# Side-chain requirements of a minibinder against riboflavin synthase

The target is riboflavin synthase, with the sequence: MFTGIIEELGEVKSILPRSFATLIKIKTKKVQEDIKTGDSLSVNGVCLTLIKKESDALTFEVIPETLKVTNLKVLKVSDKVNLERSLKLGDRLSGHFVTGHVDCLGTIRRKNYVNNNLKYEIAVPPEFMNYILPKGSVAVDGISLTIANIKANTFDVFVIPHTLENTTLRFKDPSDKVNIEFDILAKKV

The starting design is a minibinder of 67 residues: NEPIEEFIKYLNERLDILEERALEKGRDKKKVKSFKRKSKKKIKKHLEKGNVNAAFQVVIIFIEKFL

Computed backbone of the complex, before any changes:
């Protein structure tokens, strides 16, 4: 379980396809502390199991089904990824209820400032629009954000400077894909 | 413990919201209330053992059962 508050930007060090999975090695600093093989981490909002820990890198095994439904399939060496460790007792409960199970890919349609606030307009498959609540929460590449405006097949999020500077959103532009997890309170439909 | 109480409050508030939505969908009031009471007890037990993921999973099970 996660909150959608990103702790660190990792960097993809290697991607090694295998017959039954893909090994992704990510260079890390902060999230190295208090983790071990078998622990779960969020990587761009995808719950992955740590299979190997090195002094400056973490290795994850990613099955084909996870690649198919997430933007992990288009990762390249040197790409940045959002990292969050699993919740521990005593952690701050900021953000919202994030499972790390991605619902769909979203596409960034627009990125523009509105009154000094950066807005992203994100398109999702029409069947997921019923999971969007006005002023509700959504995880975008594992980042907890508040839904602002909703249109036929898009929703808007506003991103504060701190979130922009500390997450992969600063590198995202129109046409880019993002992992979307809707709030569990909205998934009942 | 203050951290345990914060997590209990957070998860119990989610269960209260989900109970209301289950009742709006016409689920059996007696069954929903009983399951919520049992869920709150399980959440507390899991958190007292330091099992945070298991406590959160109780909320997911409630959703799967009634929503």
């Amino acid at each position: 379980m996660f909150t959608g508050i990103i702790e660190e930007l990792g960097e993809v060090k290697s991607i090694l396809p295998r017959s039954f999975a893909t090994l992704i090695k990510i260079k890390t600093k902060k999230v190295q502390e208090d983790i071990k093989t078998g622990d779960s981490l969020s990587v761009n909002g995808v719950c992955l199991t740590l299979i190997k820990k090195e002094s400056d890198a973490l290795t994850f095994e990613v099955i084909p089904e996870t690649l198919k439904v997430t933007n992990l399939k288009v990762l390249k060496v040197s790409d940045k990824v959002n990292l969050e460790r699993s919740l521990k007792l005593g952690d701050r409960l900021s953000g919202h209820f994030v499972t790390g199970h991605v619902d769909c890919l979203g596409t960034i349609r627009r990125k523009n400032y509105v009154n000094n606030n950066l807005k992203y307009e994100i398109a999702v498959p029409p069947e997921f629009m019923n999971y969007i609540l006005p002023k509700g929460s959504v995880a975008v590449d594992g980042i907890s954000l508040t839904i602002a405006n909703i249109k036929a097949n898009t929703f808007d999020v506003f991103v504060i400077p701190h979130t922009l500077e500390n997450t992969t959103l600063r590198f995202k532009d129109p046409s880019d894909k993002v992992n979307i997890e809707f709030d569990i309170l909205a998934k009942k439909v | 413990n203050e951290p345990i109480e914060e997590f209990i409050k957070y998860l119990n508030e989610r269960l209260d919201i989900l109970e209301e939505r289950a009742l709006e969908k016409g689920r059996d009031k007696k069954k929903v209330k009983s399951f919520k009471r049992k869920s709150k007890k399980k959440i507390k037990k899991h958190l007292e053992k330091g099992n945070v993921n298991a406590a959160f999973q109780v909320v997911i099970i409630f959703i799967e059962k009634f929503l």

The site on the target comprises M1, a loop region running from S86 to T99, the helical residues I184, L185 and A186, and the terminal K188 and V189. The binder faces it with helices 1 and 3. All structures and binding effects described here come from computation, and none has been measured. Each variant is made from, and compared with, the best design so far, called the current lead.

## Helix 2 and the contacts around target L93 and F97

The first variant, S39A/K45R, changes helix 2 positions that have no persistent contact with the target. The pair is predicted to be harmless, and the starting design remains the lead. Neither new side chain engages the target, which probably explains the indifference.

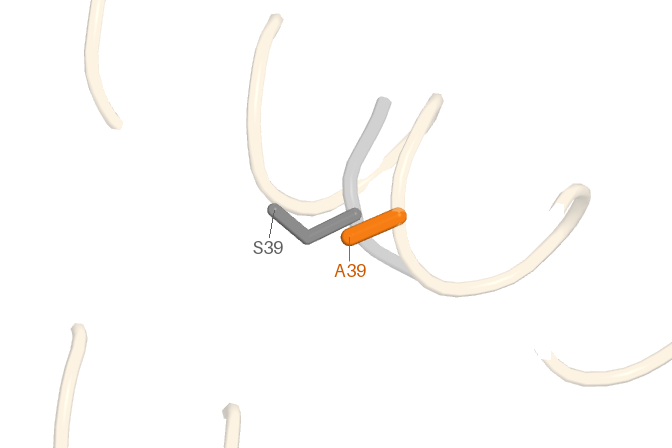
S39A, with no target residue near enough to draw; close-ups show old side chains in gray, new ones in orange and target residues in blue. Each close-up shows one of several predicted models, with close polar atoms joined by dashes; the description keeps to bonds found in a majority of the models.

In Y10I/L47A, the binder gives up a tyrosine that lies against target L93 and hydrogen-bonds to the F97 backbone, along with a leucine that grazes L89. Predicted binding is weaker, and no reliable bound arrangement emerges. Isoleucine has no side-chain group for that hydrogen bond, although L47A may contribute too.

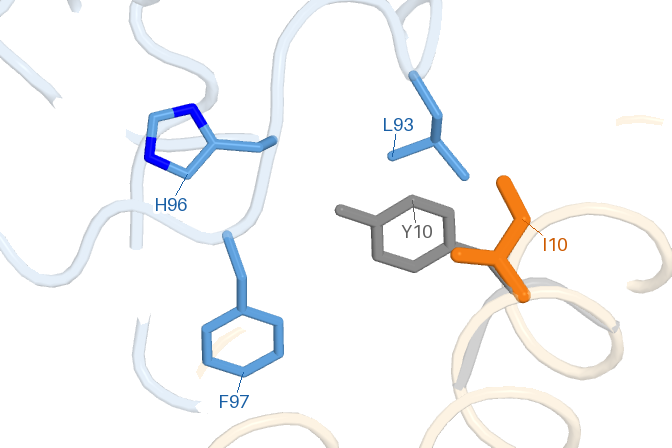
Y10I, overlaid on the earlier design's pose, with target L93, H96 and F97.

E6D/V52T/F56E alters binder E6, which touches target L93; V52, which rests on L87, K88 and L89; and F56, which meets M1, L87 and F97. The combination is computed to be strongly unfavorable, leaving the binder's placement uncertain. A plausible cause is the introduction of polar and charged groups into a largely nonpolar patch.

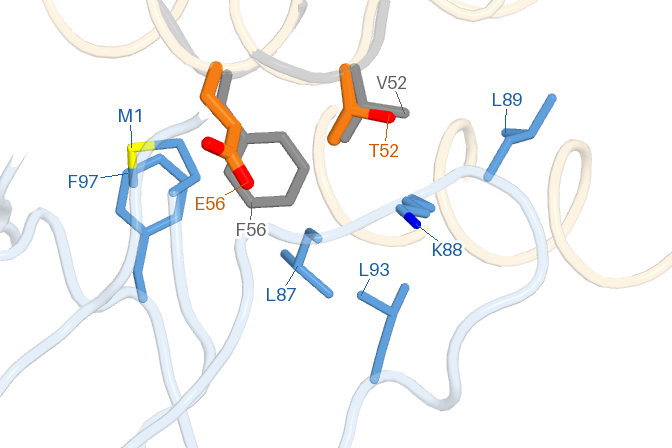
F56E and V52T, overlaid on the earlier design's pose, with target M1, L87, K88, L89, L93 and F97.

I4L/Y10F/V59M changes the binder's I4 against target L89, Y10 against L93 and F97, and V59 against F97. This is a poorer predicted binder, without a dependable model of the complex. Phenylalanine lacks tyrosine's hydrogen-bonding hydroxyl, but the reshaped aliphatic side chains could also fit less well.

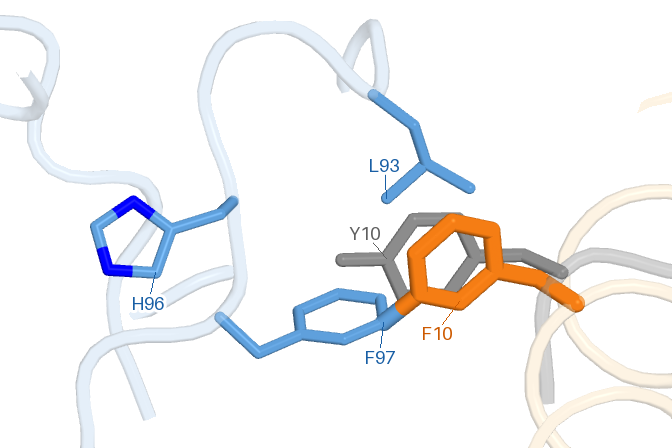
Y10F beside target L93, H96 and F97.

Along helix 1, P3F/F7L/L11F replaces the contacts of P3 with target G90, F7 with L89 and L93, and L11 with F97. The set is predicted to be harmful, and its contacts cannot be assigned reliably. All the replacements are hydrophobic, suggesting that shape matters as well as nonpolar character.

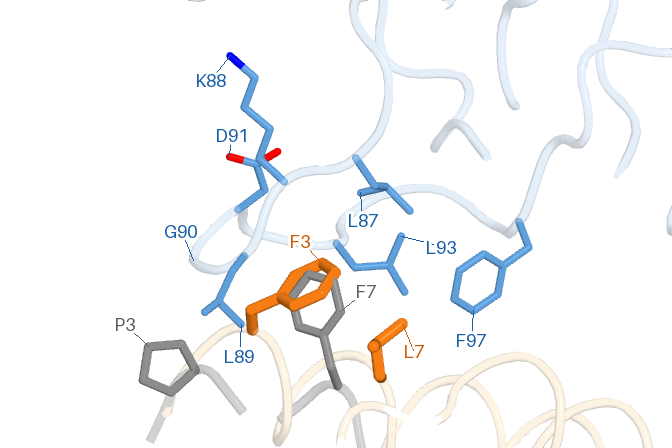
P3F and F7L at the target loop containing L87, L89, G90, L93 and F97.

Y10D/N53L targets the binder residues that hydrogen-bond to the target backbone at F97 and M1, respectively. Predicted binding weakens, with no well-defined complex. Aspartate is short and charged for a place beside target L93, and leucine's side chain cannot hydrogen-bond, so either may be responsible.

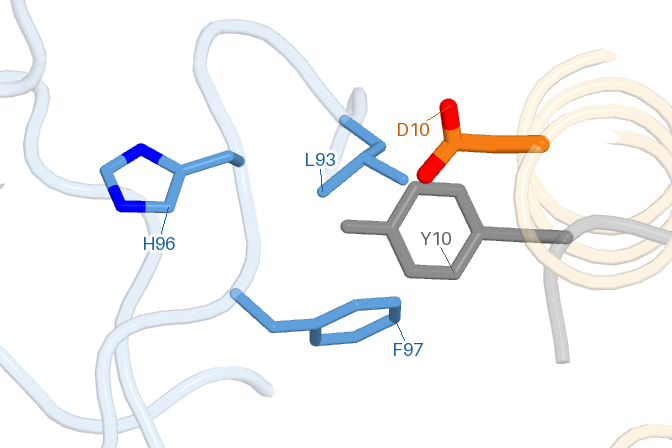
Y10D next to target L93, H96 and F97.

Binder I4 and V52 both lean on target L89, with V52 also meeting L87 and K88. Changing them together, as I4V/V52D, is computed to be unfavorable and leaves the binding geometry unresolved. Valine offers less nonpolar surface than isoleucine, and aspartate probably pays a penalty for shedding water between the target's leucines.

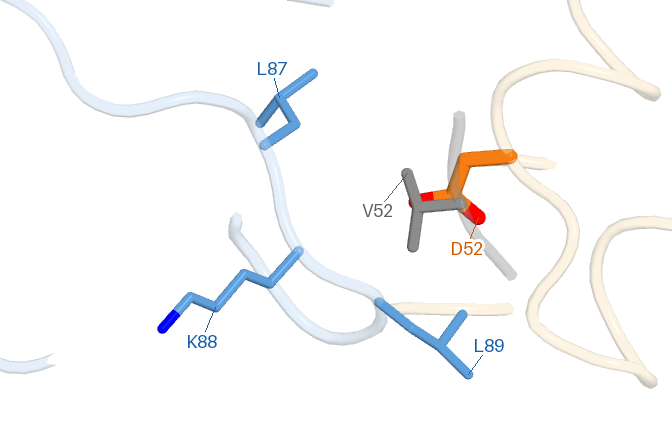
V52D facing target L87, K88 and L89.

## Between target F97 and the helix at L185

P3A/R14Y/G50E changes binder P3, which touches target G90; R14, which only brushes L185; and G50, a loop residue with no lasting contact. Predicted binding is much stronger, and this variant becomes the current lead. Y14 hydrogen-bonds to the target's F97 backbone and lies against F97, I184 and L185, seemingly bridging the loop and helix with its ring. Binder A3 and E50 both meet target L89, while F7 gains contact with K88 and G90. The tyrosine is an attractive explanation, but its share is not isolated.

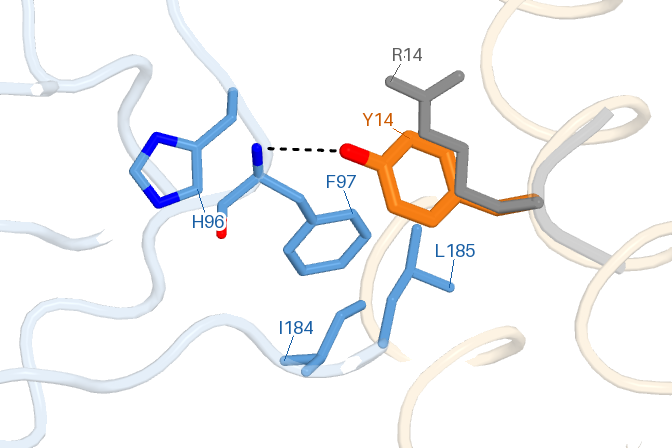
R14Y among target H96, F97, I184 and L185.

Y10F/Y14Q substitutes the lead's tyrosines, both bonded to the target's F97 backbone, with Y10 covering L93 and Y14 reaching I184 and L185. The result is a far poorer predicted binder whose position is uncertain. Losing a hydroxyl at one position and a ring at the other probably undermines both polar and nonpolar contacts.

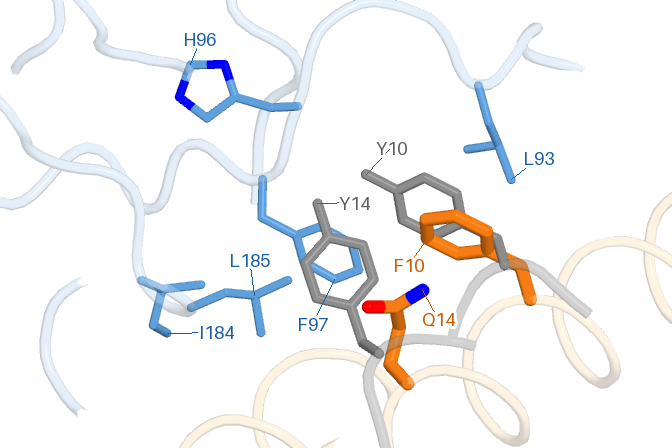
Y14Q and Y10F with target L93, H96, F97, I184 and L185.

Binder L18 and R21 sit against target L185, and R21 also hydrogen-bonds to its backbone. L18V/R21L is predicted to be very harmful. Both replacements make only marginal contact with L185, although binder I63 now reaches it. Further away, Y10 and Y14 lose their bonds to target F97, and F7 leaves G90. Shortening these side chains may therefore disturb how the whole helix is seated.

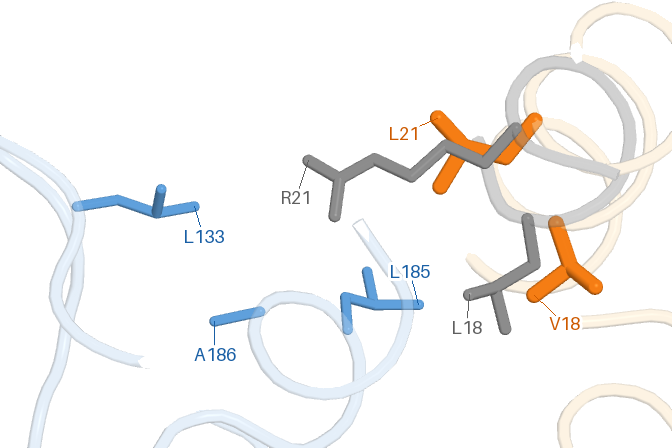
R21L and L18V near target L133, L185 and A186.

Y14Q/N53Q replaces the tyrosine spanning target F97, I184 and L185 and the asparagine bonded to the M1 backbone. The change is computed to be highly unfavorable, and no trustworthy pose is found. Glutamine can hydrogen-bond, but it probably lacks the broad surface needed at position 14 and may be too long at 53.

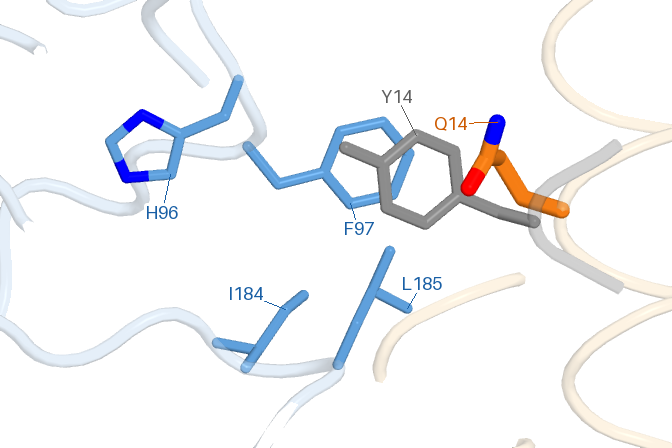
Y14Q beside target H96, F97, I184 and L185.

## Helix 3 and the target loop from L87 to F97

F56P/V59A alters helix 3 where F56 meets target M1, L87 and F97, and V59 adjoins F97. Predicted binding is far weaker, with the interface undetermined. Both mutations remove nonpolar bulk, and proline may also distort the helix.

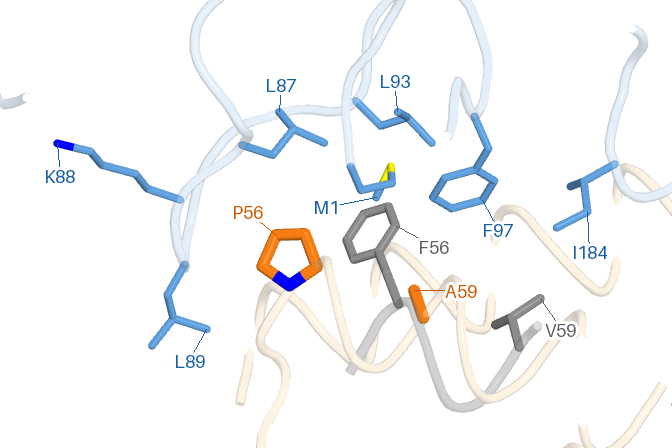
F56P and V59A opposite target residues including M1, L87, F97 and I184.

In the current lead, F7 lies along target K88, L89, G90, D91 and L93, E50 touches L89, and R27 has no stable contact. F7E/R27K/E50A is a much poorer predicted binder and cannot be placed with confidence. Exchanging the ring for a negative charge near target D91 is a likely cost, though E50A could add to it.

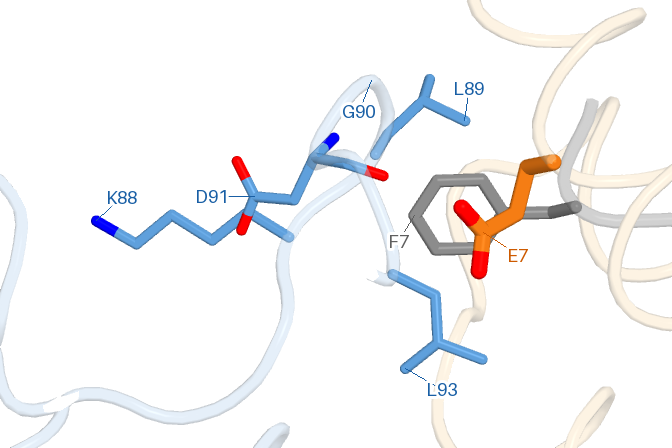
F7E against target K88, L89, G90, D91 and L93.

F7V/R27F again changes the ring along that target loop and the noncontacting arginine. It is predicted to be severely harmful, and the modelled arrangement is unreliable. Valine may be too small to cover the loop, but an effect of R27F cannot be excluded.

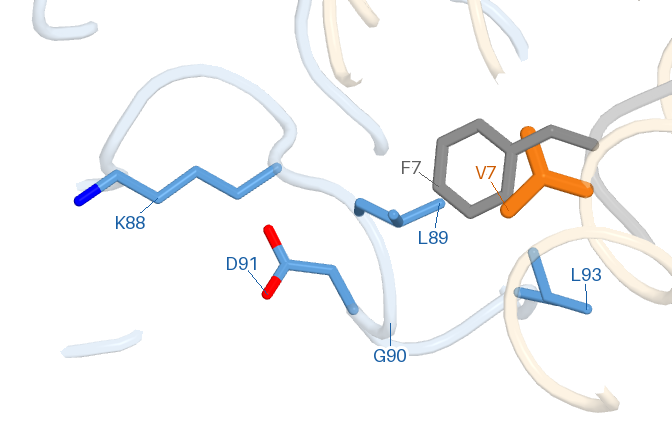
F7V against target K88, L89, G90, D91 and L93.

## Along helix 1 and toward the target's C-terminus

Y10L/L18Q/L67V changes the binder's contacts with target L93 and F97, with L185, and, marginally, with K188. Predicted binding becomes much weaker, and the pose is unclear. Like the other replacements of Y10, leucine lacks the hydroxyl-bearing ring, while glutamine is probably a less suitable partner for target L185.

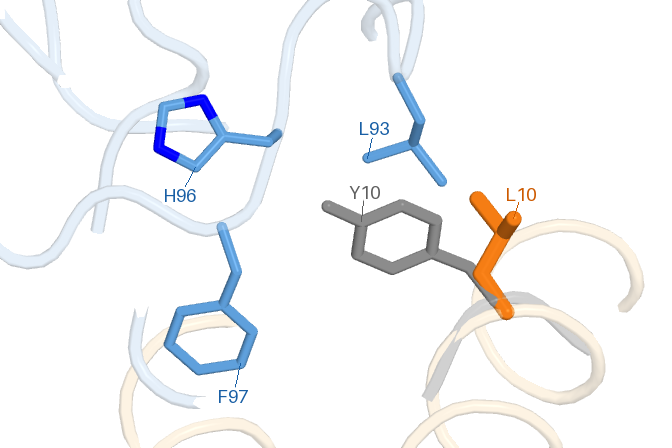
Y10L, overlaid on the earlier design's pose, with target L93, H96 and F97.

I4P/R21E/R27Y replaces I4 at target L89, R21 at L185 and its backbone, and the uninvolved R27. These mutations are computed to be very unfavorable and yield no credible complex. Glutamate cannot donate a hydrogen bond as arginine does, and proline may alter the start of helix 1.

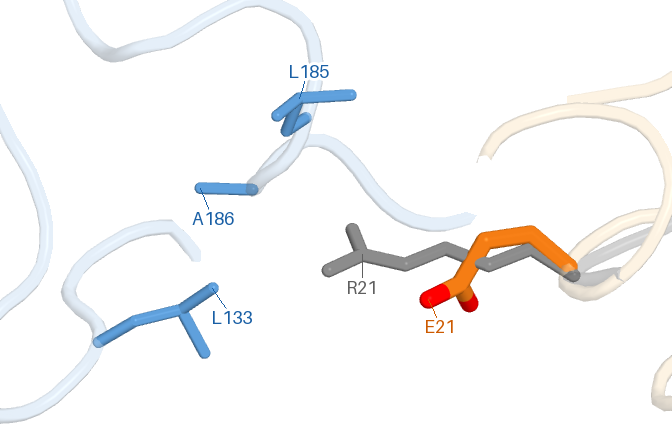
R21E, overlaid on the earlier design's pose, near target L133, L185 and A186.

Y14K/L67Y exchanges the tyrosine across target F97, I184 and L185, and the terminal leucine that skims K188. The variant is a far poorer predicted binder. Y67 rests against target K188, but K14 retains only L185. Binder Y10 also loses its bond to F97, I17 leaves L185, and F7 leaves G90. As with arginine and glutamine at position 14, a flexible polar chain seems a poor substitute for the ring.

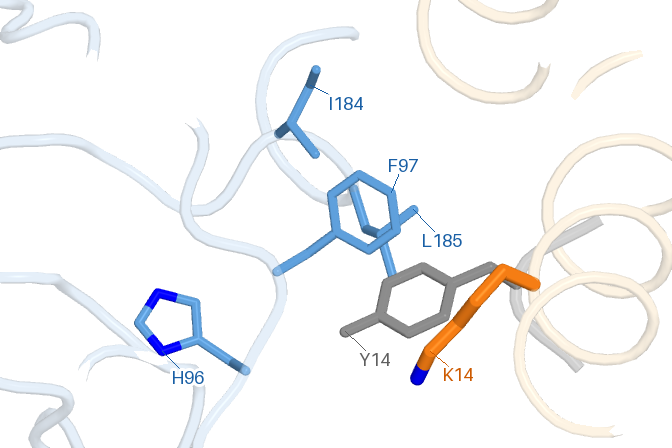
Y14K among target H96, F97, I184 and L185.

F7Y/K45R adds a hydroxyl to the ring lying along target K88 to D91 and L93, and changes a lysine with no sustained target contact. It is predicted to be helpful and becomes the current lead. Y7 stays against target L89 and L93 while hydrogen-bonding to the backbone of K88 and D91. R45 remains off the interface and was part of the earlier neutral pair, so F7Y is the likelier source of the gain.

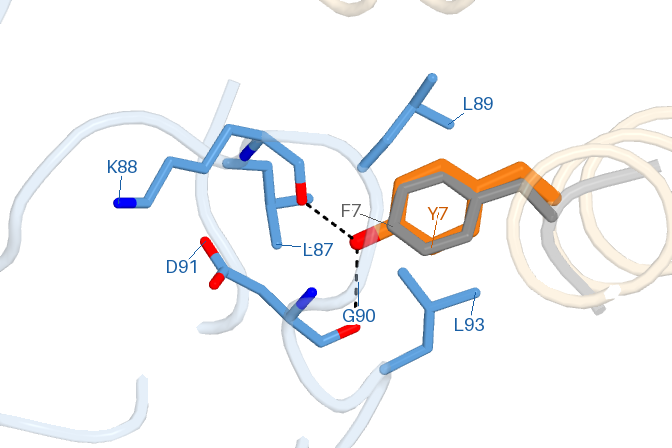
F7Y at the target loop containing L87, K88, L89, G90, D91 and L93.

## The assembled interface

The best design overall carries P3A/F7Y/R14Y/K45R/G50E and is a far better predicted binder than the start, with a confidently modelled interface. In this model, Y14 keeps its nonpolar contacts, although its hydrogen bond to target F97 is not evident. Binder I60 meets target F97 and I184, and K25 bonds to the K188 backbone and touches V189.

Its sequence is: NEAIEEYIKYLNEYLDILEERALEKGRDKKKVKSFKRKSKKKIKRHLEKENVNAAFQVVIIFIEKFL

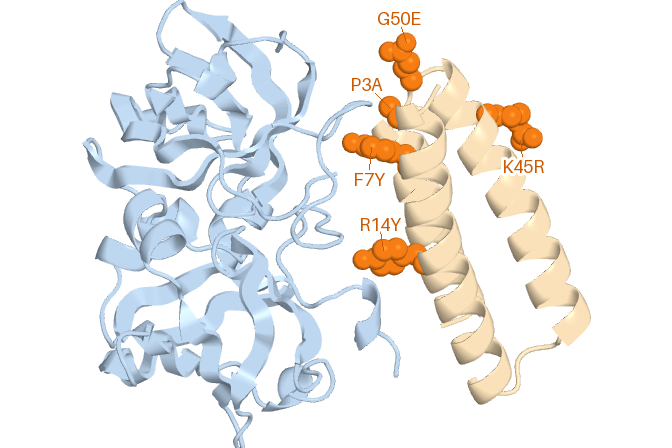
The final complex, with the target pale blue, the binder pale orange and side chains that differ from the start as orange spheres.

The predictions favor a binder that covers the target's nonpolar side chains while hydrogen-bonding to the backbone beside them. Tyrosines suit binder positions 7, 10 and 14, forming a row from target L89 past L93 and F97 to L185. The favored designs keep nonpolar I4, L11, L18, V52, F56 and V59, with R21 and N53 bonding to the backbone of target L185 and M1. Positions 39 and 45 appear tolerant.

The predictions disfavor removing the rings at binder positions 7, 10, 14 and 56, dropping the hydroxyl at 10, and placing acidic residues at 7, 10, 21, 52 or 56. Shorter side chains opposite target L185 and proline at 4 or 56 also accompany weaker predicted binding. Because every variant combines mutations, these preferences are inferences, and are best supported where several variants agree.